Variants of a minibinder against a bacterial DUF1905 protein

The target was a bacterial DUF1905 domain-containing protein, or possibly one domain of it. Its site was a patch of aromatic side chains on strands and loops, edged by polar and basic residues.

Target sequence: MSKIFKIYSQVWRWPGDMGWHFVTLPKNLSADIKKVGKRYGAGFVKVKVTVGKSTWVTALFPHKESESYLLSIKQNIRKKEGIWENDKIKASFVLEK

Starting minibinder, 88 residues: PPLTPRLEALITFMLAVSVNAVGVRGDPDAFREDVNLARRAARAIQKDFPGVSVETILEIFRRLGERAENGGEQVSPEAILAILERAQ

Predicted structure:
Amino acid sequence: MSKIFKIYSQVWRWPGDMGWHFVTLPKNLSADIKKVGKRYGAGFVKVKVTVGKSTWVTALFPHKESESYLLSIKQNIRKKEGIWENDKIKASFVLEK
Amino acid sequence: PPLTPRLEALITFMLAVSVNAVGVRGDPDAFREDVNLARRAARAIQKDFPGVSVETILEIFRRLGERAENGGEQVSPEAILAILERAQ
């Protein structure tokens, strides 16, 4: 049975003209994820994420500056869910293999 | 160039997107979005590697993404930096 992680985090935009949007996971969850998550690539953890009515598979990637993981909120998801920079959003996810 | 926190984050994100693109290649809309993200990351990375074309950066990360998706060993940002330096 997979553990469900839940976050309520602010969306922020990567500086410059990249257009990338992320939420940063709370540090307490990153310790749990490192313990139970299967890491691959450059330390990624594959997750199945739900925000609002949207569910998709993506990777959490490590971010040294925040000492945690980042979750990308892609444009197609932001459009479907009405998400903007600085919005605080609820997300849930389970770790994938 | 030195592996600054900014460059490390760019390299790590580009690999994450490149791996995800491999996984969604059968979904045209998802694939196109990931390729667009990867290209933007490649342009940002190229600023630190002006002797490497954006297309070469994309190809390097495509190969790394295929390897990672197929269960290959983890690759460090330092190792990726070295690959980019050799490509200059």
């Amino acid at each position: 049975m997979s553990k469900i992680f839940k976050i309520y985090s602010q969306v922020w935009r990567w500086p410059g003209d990249m257009g990338w949007h992320f939420v940063t996971l709370p540090k307490n969850l990153s310790a749990d994820i490192k313990k139970v998550g299967k890491r691959y690539g450059a330390g990624f953890v594959k997750v199945k994420v739900t925000v609002g009515k949207s569910t998709w598979v993506t990777a959490l990637f490590p971010h040294k500056e925040s000492e945690s993981y980042l979750l990308s909120i892609k444009q197609n998801i932001r459009k479907k869910e009405g998400i903007w920079e600085n919005d605080k959003i609820k997300a849930s996810f389970v770790l994938e293999k | 160039p030195p592996l600054t926190p900014r460059l490390e984050a760019l390299i790590t994100f580009m690999l994450a997107v490149s791996v995800n693109a491999v996984g969604v290649r059968g979904d045209p809309d998802a694939f196109r979005e990931d390729v667009n993200l990867a290209r933007r990351a490649a342009r940002a990375i190229q600023k630190d590697f002006p002797g490497v074309s954006v297309e070469t950066i994309l190809e390097i990360f495509r190969r790394l993404g295929e390897r990672a998706e197929n269960g290959g060993e983890q690759v460090s940002p330092e190792a990726i930096l070295a690959i980019l330096e050799r490509a200059q």

All structures and binding outcomes here were computed rather than measured.

In the starting model, binder helix 1 lay across target Trp14, Trp20, Phe22, Phe44 and Phe61. Helix 2 reached target Met18 and Lys74, while helix 3 and a loop met target Lys46 and Arg39 through Gly41. Each trial mutated the best design so far, the incumbent, and was compared with it.

Trial 1, Leu10Tyr/Val75Asn, gave a much poorer predicted binder. In helix 1, Leu10 had rested against target Trp20, and in the loop Val75 had shared a backbone hydrogen bond with target Gly41. The variant could not be placed reliably on the target. Tyrosine may have crowded the tryptophan, but the two mutations were not separated.

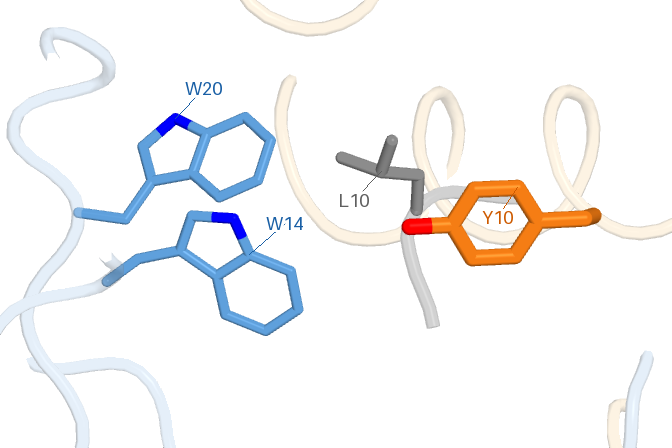
Leu10Tyr laid onto the earlier design's pose, with the old side chain gray, the new one orange, and target Trp14 and Trp20 blue. Only one of the repeated predictions is pictured each time, with dashes for its possible hydrogen bonds; the description keeps to bonds found in a majority of the models.

In trial 2, Thr12Tyr/Phe13Leu also made a far poorer predicted binder, with no dependable bound arrangement. These helix 1 neighbours had faced the aromatic patch, Thr12 against target Phe44 and Phe61, and Phe13 against target Trp20, Phe22 and Phe61. Enlarging one while removing the other's ring plausibly spoiled the fit.

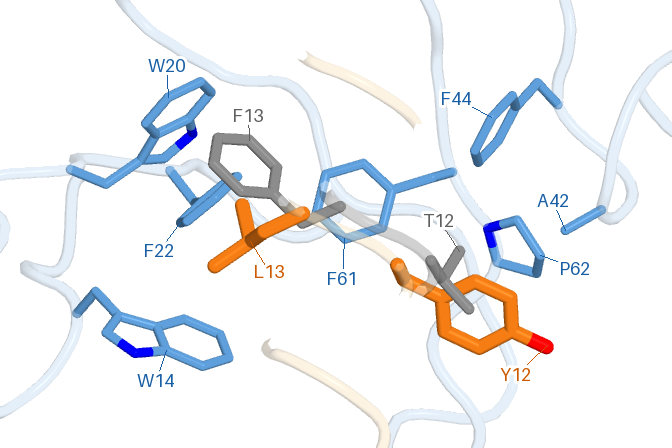
Thr12Tyr/Phe13Leu with target Trp20, Phe22, Phe44 and Phe61.

Trial 3 put Glu33Asp/Arg40Leu into helix 2, and the result was a much poorer predicted binder. Glu33 had hydrogen-bonded to the backbone of target Gln75, and Arg40 to that of target Met18. Aspartate has less reach and leucine's side chain cannot hydrogen-bond, though the variant's placement was too uncertain to check either explanation.

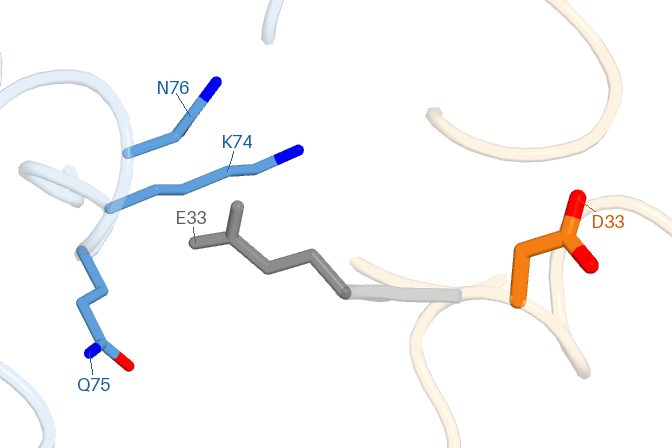
Glu33Asp laid onto the earlier design's pose, beside target Lys74, Gln75 and Asn76.

Trial 4, Val24Asp/Asp29Glu, gave a much better predicted binder. Neither original residue had held a steady contact. Now Asp24 in helix 1 formed a salt bridge with target Lys74, and the longer Glu29 in helix 2 reached target Asn76. Binder Asn20 also gained hydrogen bonds to target Thr58 and the Ala59 backbone. Charge pairing and added reach may both have helped, and the double mutant became the incumbent.

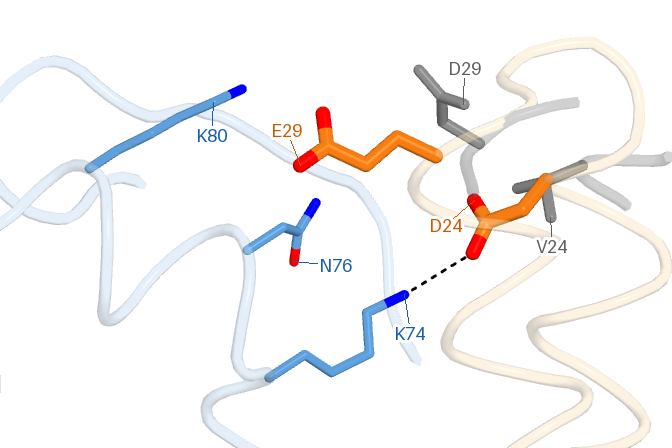
Val24Asp/Asp29Glu with target Lys74, Asn76 and Lys80.

Glu69Met alone, in trial 5, yielded a far poorer predicted binder. Methionine at this helix 3 position still touched target Lys46 but could not keep glutamate's salt bridge, and binder Leu15 lost contact with target Ala42. The lysine apparently needed an opposite charge more than a nonpolar neighbour.

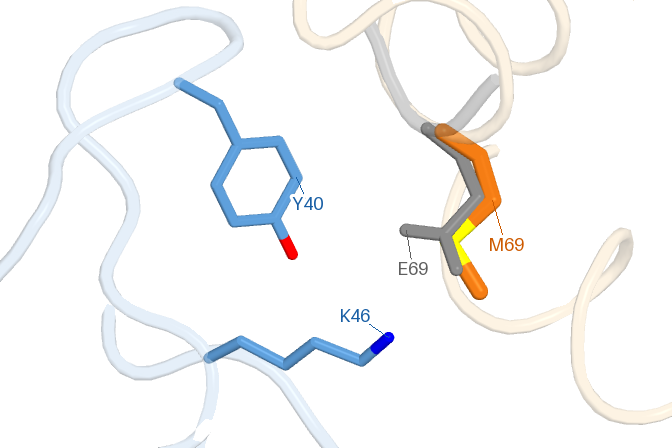
Glu69Met with target Tyr40 and Lys46.

With Phe13Glu/Ala68Phe, trial 6 produced a much poorer predicted binder that had no convincing position on the target. Glutamate put a charge where Phe13 had nestled among target Trp20, Phe22 and Phe61, probably a costly exchange. Ala68 in helix 3 had only grazed target Tyr40 and Gly41, and a bulky ring there may have contributed.

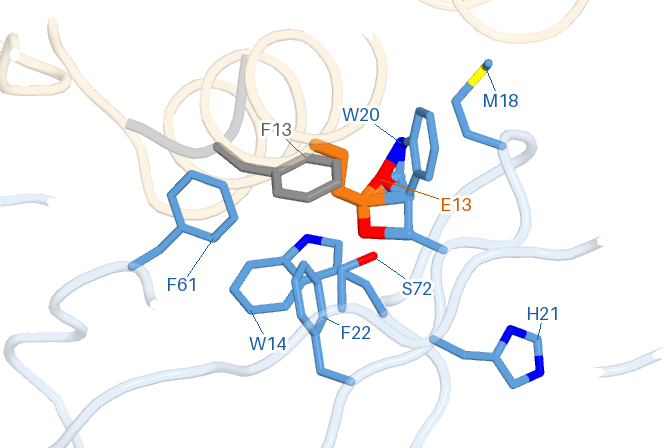
Phe13Glu among target Trp14, Trp20, Phe22 and Phe61.

Arg40Gln alone, in trial 7, yielded a better predicted binder and was carried forward. Glutamine kept helix 2's hydrogen bond to the backbone of target Met18, and it also lay against target Trp20 and hydrogen-bonded to it. The shorter, neutral amide seemed to fit this target loop more closely. Elsewhere, binder Pro5 and Leu10 picked up target Glu65 and Trp14, respectively, while binder Glu73 lost a backbone hydrogen bond to target Gly41.

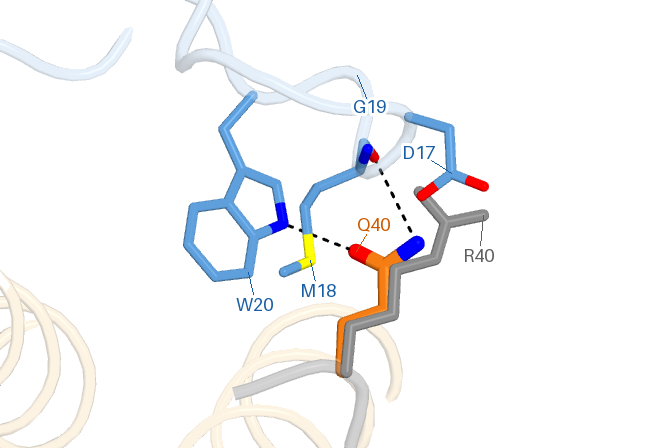
Arg40Gln with target Asp17, Met18, Gly19 and Trp20.

Trial 8 introduced Pro5Arg/Val19Lys into helix 1 and gave a far poorer predicted binder. Pro5 had touched target Glu65, and Val19 had sat against target Tyr40 and Phe44. No trustworthy complex emerged, but lysine would be expected to sit badly between those rings and near target Lys46.

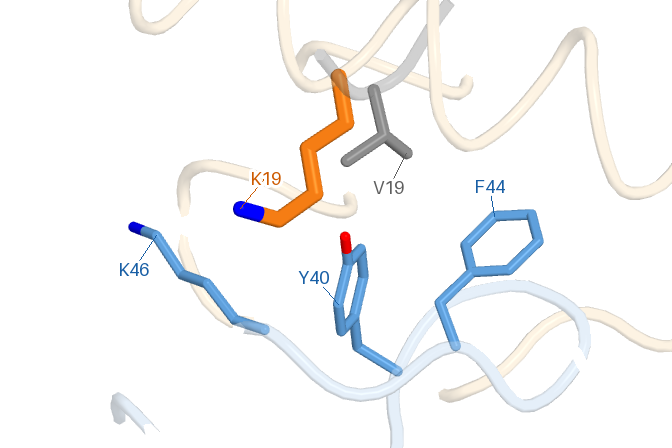
Val19Lys with target Tyr40, Phe44 and Lys46.

The Glu8Asp/Glu33Asn variant of trial 9 was a much poorer predicted binder. Asp8 in helix 1 preserved the salt bridge to target Lys64. In helix 2, however, Asn33 merely brushed target Gln75 and Asn76, whereas Glu33 had hydrogen-bonded to both and leaned on target Lys74. Lost length and charge at position 33 looked the likelier cause, although that mutation was not tested alone.

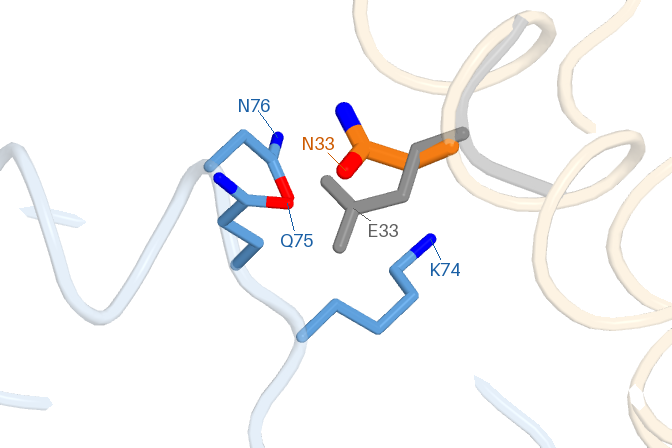
Glu33Asn with target Lys74, Gln75 and Asn76.

In trial 10, Asn20Tyr/Glu29Thr made a far poorer predicted binder. Tyr20 in helix 1 lay against target Thr58 and Ala59 without asparagine's hydrogen bonds, and the short Thr29 scarcely reached target Asn76. Binder Pro77 gained a contact with target Ala42, but binder Val19 left target Tyr40. Added bulk seemed a poor substitute for the polar contacts.

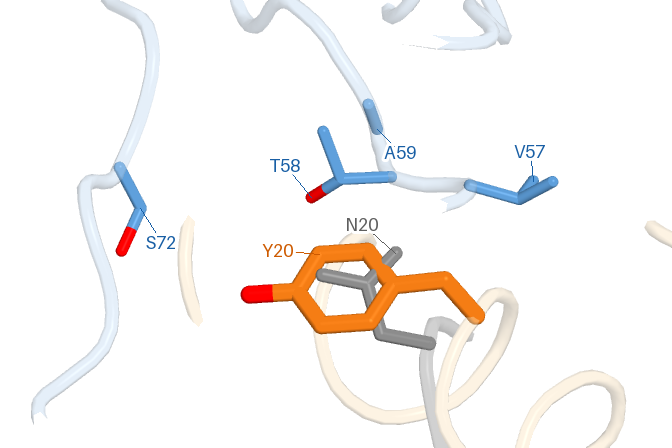
Asn20Tyr with target Val57, Thr58, Ala59 and Ser72.

Trial 11, Glu29Met/Glu33Trp, gave a much poorer predicted binder whose bound position remained unresolved. Both helix 2 glutamates had hydrogen-bonded to target Asn76, and Glu33 also to the backbone of target Gln75. Hydrophobic replacements probably matched this polar edge badly.

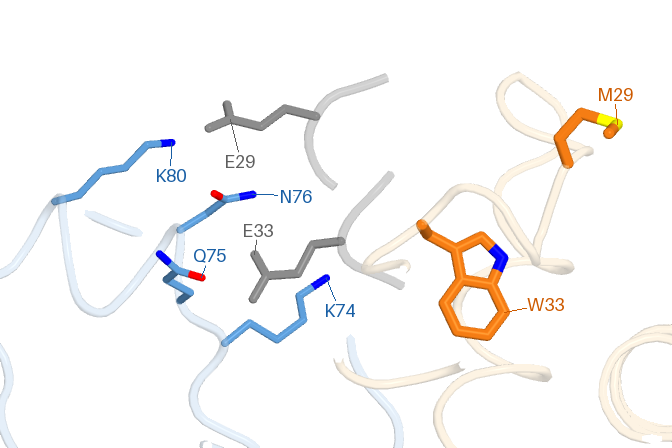
Glu29Met/Glu33Trp laid onto the earlier design's pose, with target Lys74, Gln75, Asn76 and Lys80.

Trial 12 introduced Ala9Phe/Asn20Asp into helix 1 and gave a better predicted binder, which became the incumbent. Ala9 had touched only target Trp14, whereas Phe9 also reached target Trp20, Phe22, Phe61, His63 and Leu70, apparently filling a largely aromatic hollow. Asp20 kept the hydrogen bonds to target Thr58 and Ala59 and formed a salt bridge with target Lys74. Binder Asp24 lost its own bridge to that lysine, and binder Pro5 left target Glu65. Either mutation, or both, could have supplied the gain.

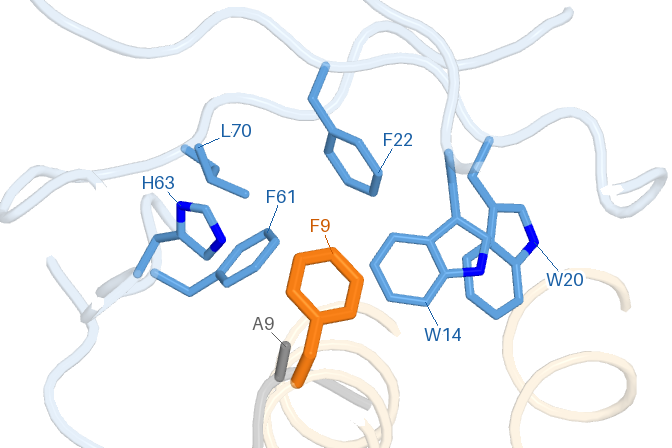
Ala9Phe among target Trp14, Trp20, Phe22, Phe61, His63 and Leu70.

Val75Leu, in trial 13, was a comparable predicted binder and was not kept. This loop residue bonded to target Gly41 through its backbone, which leucine did too, perhaps explaining the tolerance. Binder Glu73 regained its backbone bond to the same glycine as binder Gln74 lost contact with it.

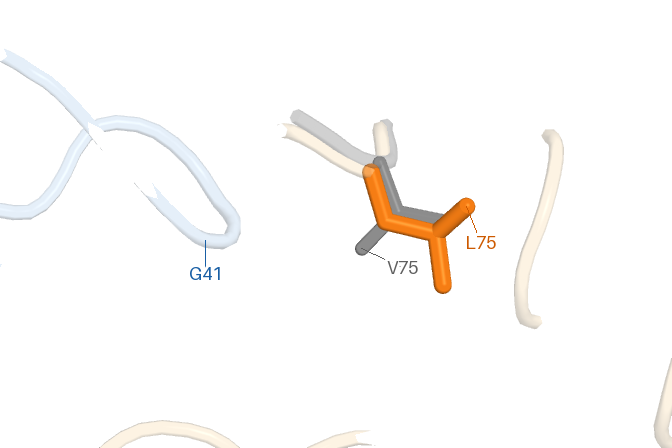
Val75Leu with target Gly41.

Trial 14, Gln40Glu/Gln74Glu, produced about as good a predicted binder as the incumbent, which stayed. Glu40 retained the packing and hydrogen bond with target Trp20 but let go of target Met18. In the binder loop, Glu74 gained a salt bridge to target Arg39 and lost contact with target Gly41. The effects might have cancelled, or each might have been small.

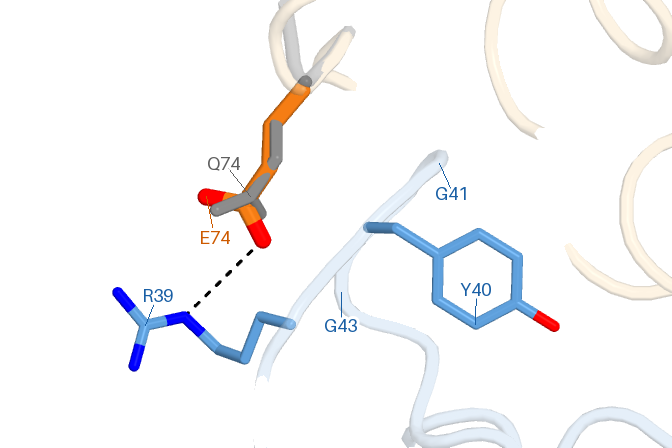
Gln74Glu with target Arg39, Tyr40, Gly41 and Gly43.

Trial 15 made Gln74Glu by itself, again giving a similar predicted binder and leaving the incumbent in place. The salt bridge to target Arg39 reappeared without evident benefit, possibly offset by the lost contact with target Gly41. By comparison, Gln40Glu had probably been close to neutral too.

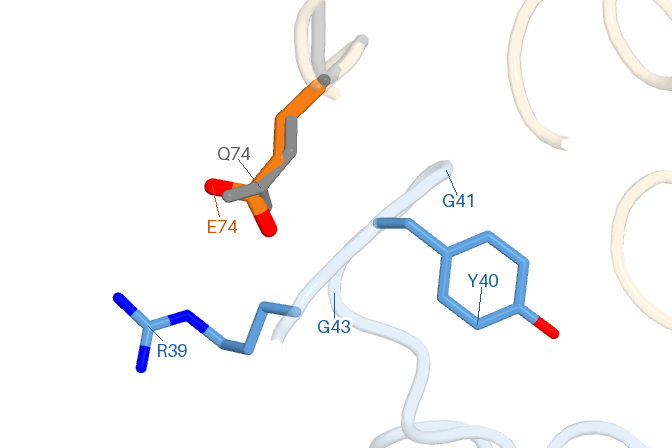
Gln74Glu beside target Arg39, Tyr40, Gly41 and Gly43.

In trial 16, Asp20Val/Asp34Gln made a much poorer predicted binder. Both aspartates, on helices 1 and 2, had formed salt bridges with target Lys74. Val20 kept only packing against target Thr58, and Gln34 hardly met the lysine. Binder Phe9 also lost target Trp20, Phe61 and His63. New contacts elsewhere, including a hydrogen bond from binder Glu69 to target Tyr40, apparently could not compensate.

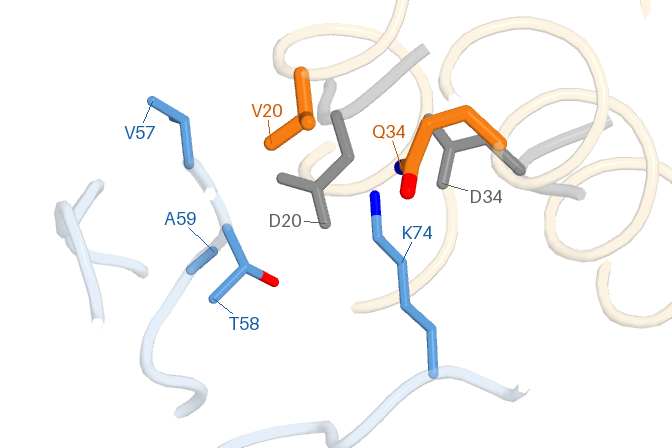
Asp20Val/Asp34Gln with target Val57, Thr58, Ala59 and Lys74.

The best design overall was that of trial 12, a much better predicted binder than the start, with a confidently modelled interface. It carried Ala9Phe/Asn20Asp/Val24Asp/Asp29Glu/Arg40Gln.

Final sequence: PPLTPRLEFLITFMLAVSVDAVGDRGDPEAFREDVNLARQAARAIQKDFPGVSVETILEIFRRLGERAENGGEQVSPEAILAILERAQ

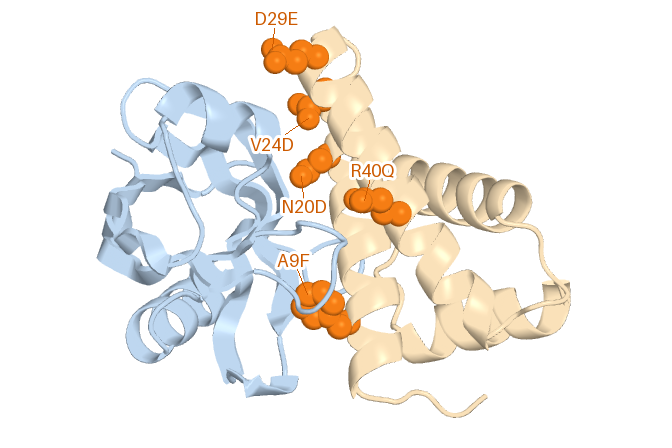
The whole final complex, with the target pale blue, the binder pale orange and the side chains that differ from the start as orange spheres.

Taken together, the predictions favored a hydrophobic helix 1, with phenylalanines at binder positions 9 and 13 against target Trp20, Phe22 and Phe61, supported by binder Leu10 and Val19. Around that centre they favored acids: binder Asp20 and Asp34 at target Lys74, Glu69 at target Lys46, Glu8 at target Lys64, and the long Glu29 and Glu33 at target Asn76. Binder position 20 did best with a short side chain able to hydrogen-bond to target Thr58 and Ala59, and position 40 with glutamine or glutamate bonding to target Trp20. Binder loop positions 74 and 75 tolerated conservative changes without gain.

The predictions disfavored putting charge into the aromatic patch, tyrosine at binder positions 10 and 12, shortening Glu33, and trading the polar anchors for hydrophobic residues. Among those warnings, only the one for Glu69 rested on a single mutation, and the rest were inferred from pairs.